The target is a bacterial DUF4250 domain-containing protein: MAFENLSKMDPYILLSMVNMKLRDFDDHDLDSFCATYEINREELEKKLKDAGFEYDPETNQFKYNSL

The starting binder is a nanobody, numbered sequentially along its chain: QVQLVESGGGLVQPGGSLRLSCAASGSIIRISAVGWYRQAPGKQRELVAHIFLNGNTEYADSVKGRFTISRDNAKNTVYLQMNSLKPEDTAVYYCNERRLLYDDGVYGFTSESQSWGQGTQVTVSS

Folding the sequences together gives this model.
Amino acid sequence: MAFENLSKMDPYILLSMVNMKLRDFDDHDLDSFCATYEINREELEKKLKDAGFEYDPETNQFKYNSL
Amino acid sequence: QVQLVESGGGLVQPGGSLRLSCAASGSIIRISAVGWYRQAPGKQRELVAHIFLNGNTEYADSVKGRFTISRDNAKNTVYLQMNSLKPEDTAVYYCNERRLLYDDGVYGFTSESQSWGQGTQVTVSS
């Protein structure tokens, strides 16, 4: 599975992969995305948030939160 | 285009301190993710410290409590303060900068948005 070891992934590689797959995902819904790819949503969001990125439902992308 | 210049390396005795600098031109460090990596002879390059876009930091276990990464936006420079240096810290230290891009509907990082410095030698020896 492409996302089995989130804790070991480079967060910038993870961001890029997730955002590419989200762009191509038919449902603009993070829960549906995570269920499809067998990703723990909480773990994904925490890892990306630690690197400065939060999910934006308007664009269906994790985006840099500049405050 | 983008140039990263490392400085501050040198020869130091065990227990000593050094401060490495990574100065950028052609890029804005404030909106970049910056990491310090090191490579000792015969070993693979390893992450030492990372400062993310939001200012959060991350350290390798071997340097926690001894090294501090920081960013000075006014000088467009990232620093690595290295205290309590050990012979095991001997390596060439490299600065890496990754710029966030929005391209083709994707926020992400590419190989073209990444830059490496030339490296600066740190030697910890009696």
């Amino acid at each position: 599975m492409a996302f089995e070891n989130l804790s070991k992934m480079d967060p910038y590689i993870l961001l890029s992969m997730v955002n590419m797959k989200l762009r191509d995902f038919d449902d603009h819904d993070l829960d549906s995305f995570c269920a499809t790819y067998e990703i723990n949503r909480e773990e994904l969001e925490k890892k990306l948030k630690d690197a400065g990125f939060e999910y934006d439902p308007e664009t269906n992308q994790f985006k840099y939160n500049s405050l | 285009q983008v140039q990263l210049v490392e400085s501050g390396g040198g020869l130091v005795q065990p227990g000593g301190s050094l401060r490495l600098s990574c100065a950028a031109s052609g890029s804005i460090i404030r909106i970049s993710a910056v990491g310090w990596y090191r490579q000792a002879p015969g070993k693979q390059r390893e992450l030492v410290a990372h400062i993310f876009l939001n200012g959060n930091t991350e350290y390798a276990d071997s340097v926690k409590g001894r090294f501090t990464i920081s960013r000075d936006n006014a000088k467009n420079t990232v620093y690595l303060q290295m205290n309590s240096l050990k012979p095991e810290d001997t390596a060439v230290y490299y600065c890496n900068e990754r710029r966030l891009l929005y391209d083709d509907g994707v926020y992400g990082f590419t190989s073209e948005s990444q830059s490496w410095g030339q490296g600066t030698q740190v030697t910890v020896s009696s």

Every structure and binding effect described here is inferred by computation, not observed.

Q: The binder's Gly108, in CDR3, only grazes the target's Leu15 and Ser16. True or false: phenylalanine in place of Gly108 would boost predicted affinity.

A: True, predicted affinity goes up, and this becomes the best design so far. The ring lies against the target's Ser16 and Met20, probably covering helix surface that glycine leaves bare and outweighing small contact losses at binder Asp104 and Tyr107.

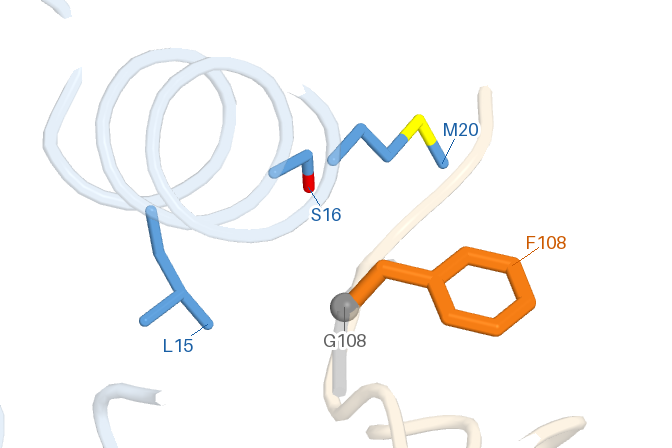
Phenylalanine (orange) in place of Gly108 (gray), with target Leu15, Ser16 and Met20 (blue). Each close-up shows one of several predicted models, with close polar atoms joined by dashes; the discussion ignores those that don't recur across predictions.

Q: Binder Tyr107, in CDR3, makes a backbone hydrogen bond with target Asn19 and rests on Lys63. With arginine in place of Tyr107, would the modelled complex be more or less stable?

A: Much less stable, so Tyr107 stays. No reliable binding arrangement emerges. Arginine removes an aromatic surface and may bring an unwelcome positive charge near the target's Lys63.

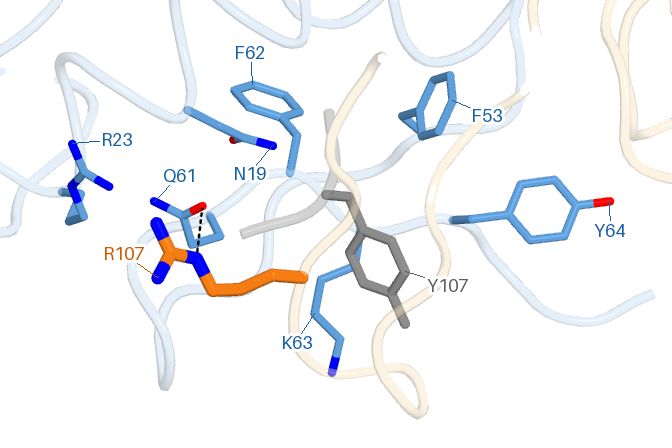
Arginine in place of Tyr107, with target residues including Asn19, Arg23 and Lys63.

Q: Binder Leu53, in CDR2, contacts target Tyr64 and shares a backbone hydrogen bond with it. Any predicted binding penalty from isoleucine in place of Leu53?

A: None; it is a predicted bonus and is carried forward. Ile53 meets the target's Gly52, Phe53 and Tyr64, and binder Ile31 now reaches Tyr64 too. The hydrogen bond disappears, but branching nearer the backbone seems to suit this patch.

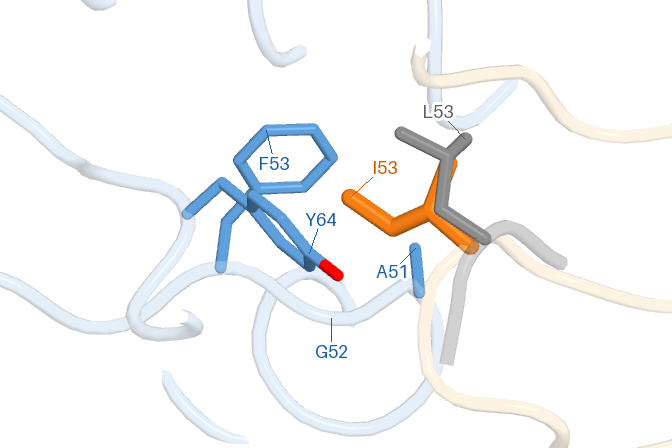
Isoleucine in place of Leu53, with target Gly52, Phe53 and Tyr64.

Q: Binder His50, in CDR2, sits against target Tyr12 and hydrogen-bonds to it. Is leucine in place of His50 expected to be a gain-of-affinity substitution?

A: No, predicted affinity falls sharply, and His50 is retained. Leucine holds no lasting contact, and binder Ile31 and Ile53 each lose a partner. A flat, polar ring probably suits the space beside the target's Tyr12 better than a branched hydrocarbon.

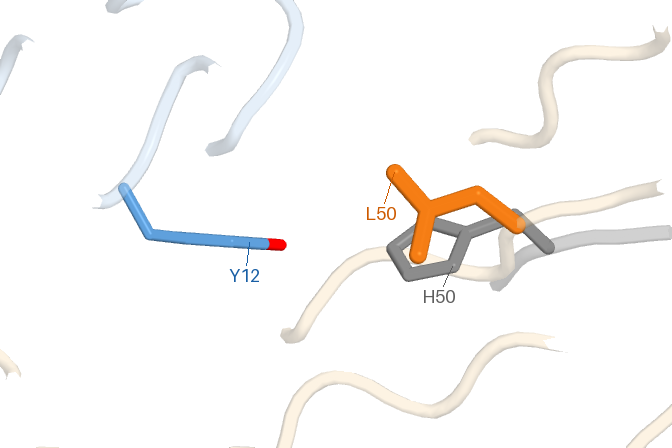
Leucine in place of His50, with target Tyr12.

Q: Binder Tyr107 still contacts target Asn19 and Lys63. True or false: threonine in place of Tyr107 would raise predicted affinity.

A: False; predicted affinity goes down, and the substitution is dropped. Threonine makes backbone hydrogen bonds with the target's Asn19 and Gln61 but no longer rests on Lys63. Those bonds apparently cannot make up for the missing ring.

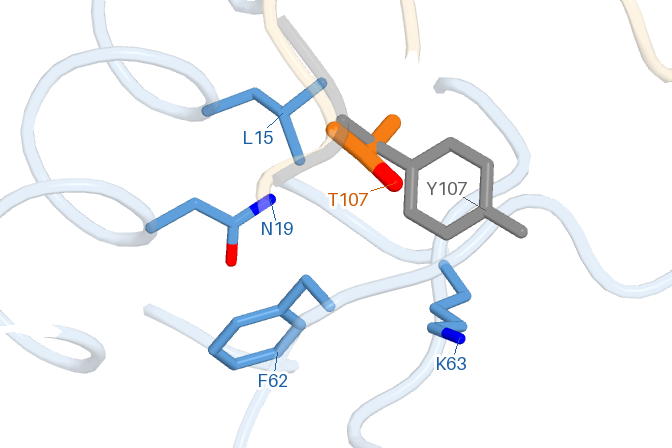
Threonine in place of Tyr107, with target residues including Asn19 and Lys63.

Q: This step puts tryptophan in place of binder Phe52, which contacts target Tyr12 and Ala51; glutamate in place of Arg98, which contacts Tyr12 and forms a salt bridge with Asp10; and serine in place of Val106, which contacts Asn19 and Arg23. Would the modelled complex be more or less stable?

A: Far less stable, and none is kept. The binder finds no dependable placement. Glutamate could repel the target's Asp10, tryptophan could crowd Tyr12, and serine offers less nonpolar surface, but the effects cannot be separated.

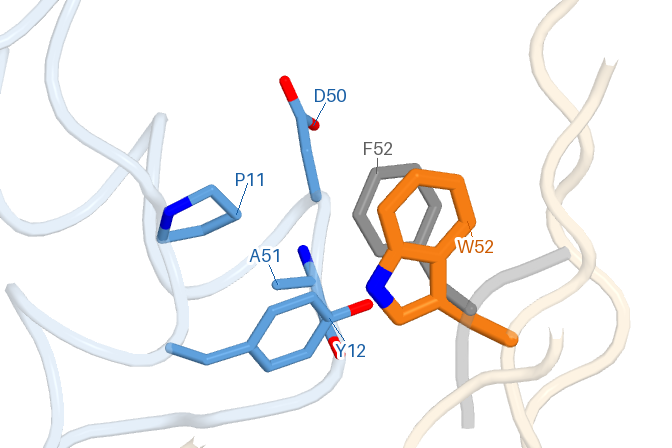
Tryptophan in place of Phe52, overlaid on the earlier design's pose, with target Pro11, Tyr12, Asp50 and Ala51.

Q: Binder Phe52, in CDR2, lies against target Tyr12 and Ala51. Does glycine in place of Phe52 carry a predicted binding penalty?

A: No, it brings a predicted bonus and joins the best design so far. Glycine hardly meets the target's Tyr12, and binder His50 loses its hold there, but Ile53 now contacts Tyr12 and makes a backbone hydrogen bond with it. Removing the ring probably lets the loop settle more favorably.

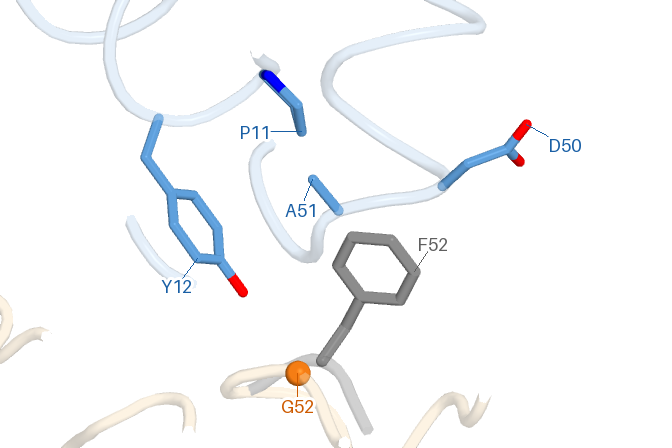
Glycine in place of Phe52, with target Pro11, Tyr12, Asp50 and Ala51.

Q: Binder Gly105, in CDR3, just brushes target Gln61. Is phenylalanine in place of Gly105 predicted to gain affinity?

A: No, predicted affinity is essentially unchanged, so glycine remains. The ring also only brushes Gln61, which suggests there is little target surface within its reach.

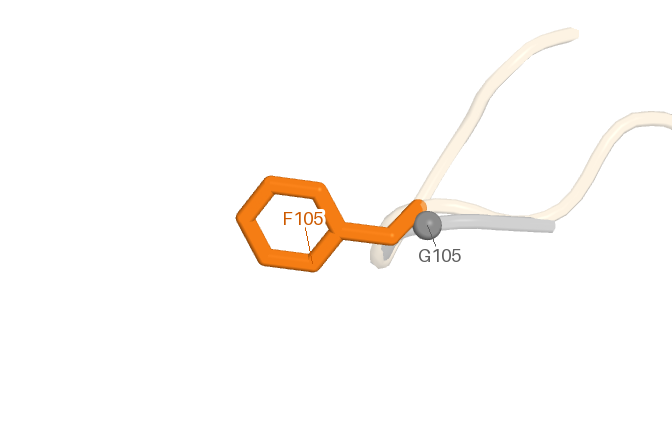
Phenylalanine in place of Gly105, with no target residue near enough to be drawn.

Q: Binder Ile31, in CDR1, leans on target Tyr64. True or false: tyrosine in place of Ile31 would boost predicted affinity.

A: False; predicted affinity declines, and Ile31 stays. The tyrosine makes no consistent target contact, so losing the grip on Tyr64 is the likely cost.

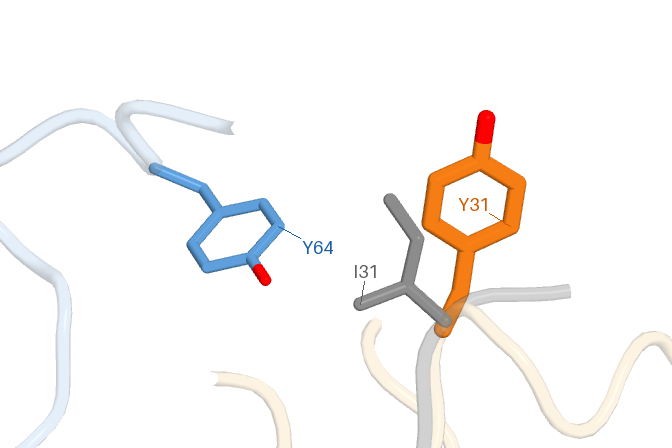
Tyrosine in place of Ile31, with target Tyr64.

Q: This step combines tyrosine in place of binder Ile31, which contacts target Tyr64; tyrosine in place of Leu100, which contacts target Phe53 and Tyr64; and methionine in place of Val106, which contacts Asn19 and Arg23. Is the modelled complex more or less stable?

A: Much less stable, and the set is discarded. Methionine reaches the target's Asn19, Met20, Arg23 and Gln61, but neither tyrosine stays in contact, and binder Ile53 lets go of Tyr12. Those losses may outweigh the gains, though no one substitution can be blamed.

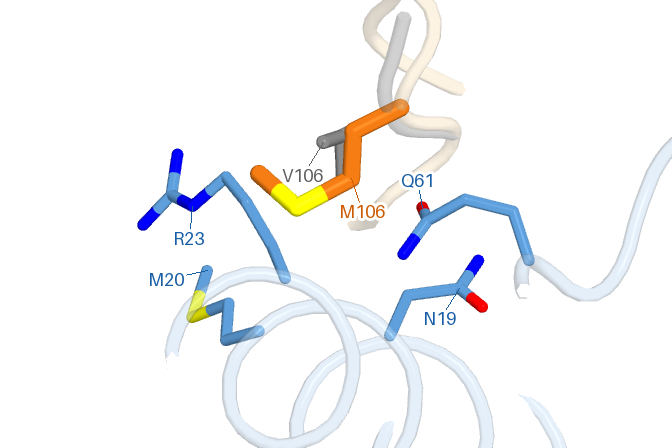
Methionine in place of Val106, with target Asn19, Met20, Arg23 and Gln61.

Q: Binder Gly52 has only a glancing contact with target Tyr12. Any predicted binding penalty from tyrosine in place of Gly52?

A: Yes, a large predicted penalty, so glycine stays. The ring meets the target's Tyr12 and Ala51, and binder His50 regains its hydrogen bond, but Ile53 loses its hold on Tyr12. As with phenylalanine, bulk here seems to obstruct a better fit.

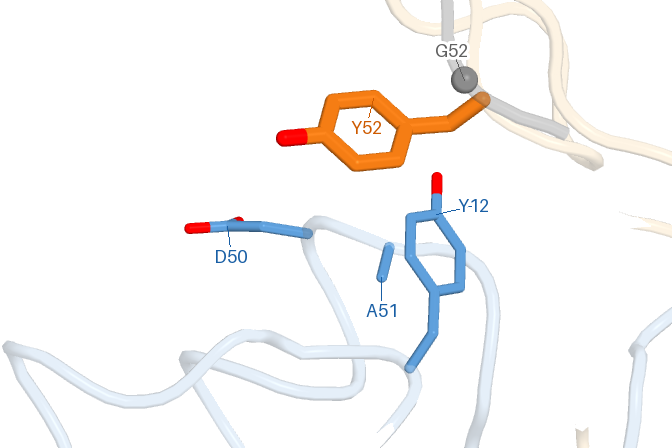
Tyrosine in place of Gly52, with target Tyr12, Asp50 and Ala51.

Q: This step puts aspartate in place of binder Ile28, a CDR1 residue with no lasting target contact; tyrosine in place of Ile31, which contacts target Tyr64; and tyrosine in place of Leu100, which contacts target Phe53 and Tyr64. Is this a predicted gain in affinity?

A: Yes, predicted affinity improves, and all three are carried forward. Tyr31 rests on the target's Tyr64, while Tyr100 contacts Leu15, Phe53 and Tyr64 and hydrogen-bonds to the Tyr64 backbone. Binder Asp104 forms a salt bridge with target Arg23. The same tyrosines fare badly with Met106 and Ile28, so their value appears to depend on context. Asp28 stays off the target, and the contacts do not explain its role.

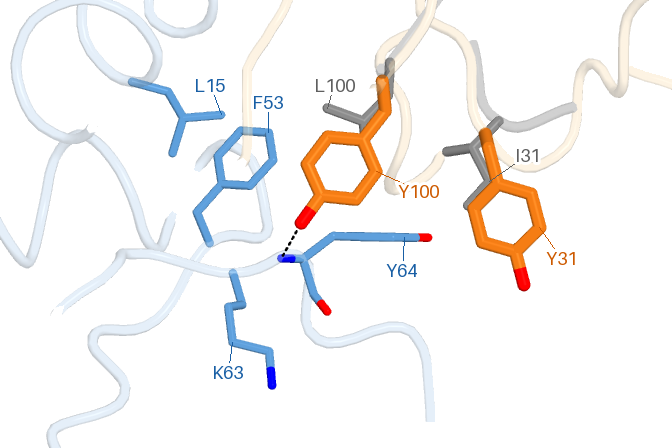
Tyrosines in place of Leu100 and Ile31, with target Leu15, Phe53, Lys63 and Tyr64.

Q: Binder Phe108 lies against target Ser16. True or false: asparagine in place of Phe108 would increase predicted affinity.

A: False; predicted affinity drops steeply, and Phe108 is kept. No trustworthy complex is modelled. A small polar amide probably cannot cover this helix surface as the ring does.

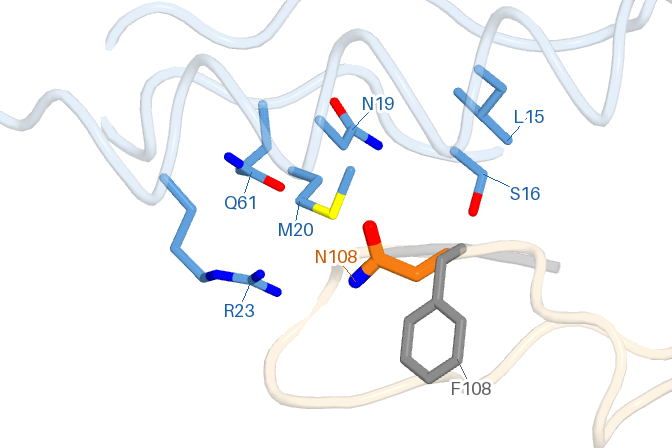
Asparagine in place of Phe108, with target residues including Ser16, Asn19 and Met20.

Q: Binder Tyr107 now makes backbone hydrogen bonds with target Asn19 and Gln61 and rests on Gln61 and Lys63. Would tryptophan in place of Tyr107 make the modelled complex more or less stable?

A: About equally stable, so tyrosine stays. Tryptophan preserves the hydrogen bonds and the Lys63 contact. Set beside arginine and threonine, it suggests that an aromatic ring is what matters here.

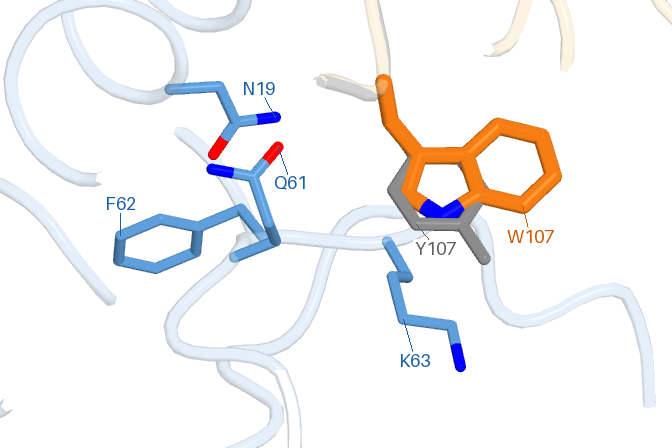
Tryptophan in place of Tyr107, with target Asn19, Gln61, Phe62 and Lys63.

Q: This step puts tyrosine in place of binder Arg30, which skims target Tyr64; glycine in place of Asp104, which has a salt bridge and backbone hydrogen bond with Arg23; and proline in place of Phe109, which contacts target Tyr12, Leu15 and Phe53 and has a backbone hydrogen bond with Ser16. Any predicted binding penalty?

A: Yes, a severe one is predicted, and none is adopted. The modelled placement becomes uncertain. Glycine cannot form a salt bridge, and proline lacks both the aromatic ring and a backbone NH, but each substitution's share is unknown.

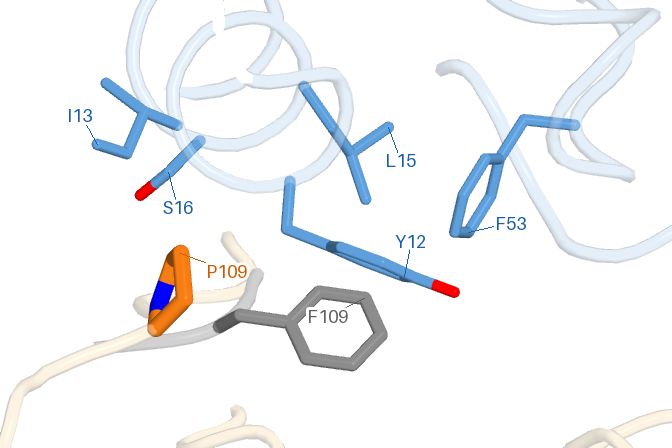
Proline in place of Phe109, with target Tyr12, Leu15, Ser16 and Phe53.

Q: This step puts arginine in place of binder Tyr31, which contacts target Tyr64; serine in place of Asn54, which contacts target Ala51 and Gly52 and hydrogen-bonds to the Asp50 backbone; and tyrosine in place of Phe108, which contacts Ser16. Is affinity predicted to improve?

A: No, it is predicted to fall greatly, and the best design so far stands. Tyr108 meets the target's Ser16 and Met20, but Arg31 holds no contact, Ser54 loses the hydrogen bond, and Ile53 loses its bond with Tyr12. Weakened CDR1 and CDR2 contacts are a plausible cause, though none is tested separately.

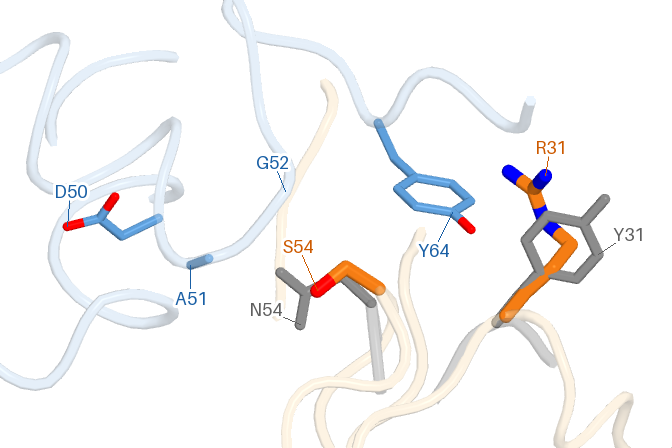
Serine in place of Asn54 and arginine in place of Tyr31, with target Asp50, Ala51, Gly52 and Tyr64.

The best design overall carries Asp28, Tyr31, Gly52, Ile53, Tyr100 and Phe108. It has a confidently modelled interface and is predicted to bind far better than the starting nanobody: QVQLVESGGGLVQPGGSLRLSCAASGSDIRYSAVGWYRQAPGKQRELVAHIGINGNTEYADSVKGRFTISRDNAKNTVYLQMNSLKPEDTAVYYCNERRYLYDDGVYFFTSESQSWGQGTQVTVSS

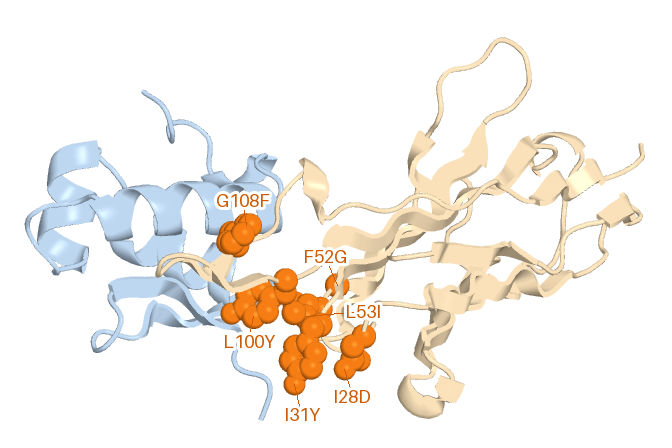
The final complex, with the target pale blue, the binder pale orange and the side chains that differ from the start as orange spheres.

The predictions favor a binder that covers the target's Tyr12, Leu15, Phe53 and Tyr64 with nonpolar and aromatic side chains. Binder Ile53, Tyr100 and Phe109 do much of this, helped by Ala33, His50 and Tyr31, although the tyrosines at 31 and 100 pay off only together with Asp28 among the variants tried. The models also favor glycine at binder position 52, an aromatic ring at 107 against target Lys63, and phenylalanine at 108 against target Ser16.

The best model keeps binder Arg98 paired with target Asp10, Asp104 paired with Arg23, Val106 against Asn19, Met20 and Arg23, and Asn54 and Asn56 bonded to the Asp50 backbone, though none of these is tested alone. The predictions argue against a bulky ring at binder position 52, leucine at 50, arginine or threonine at 107, and asparagine at 108, and they show nothing gained from a ring at 105.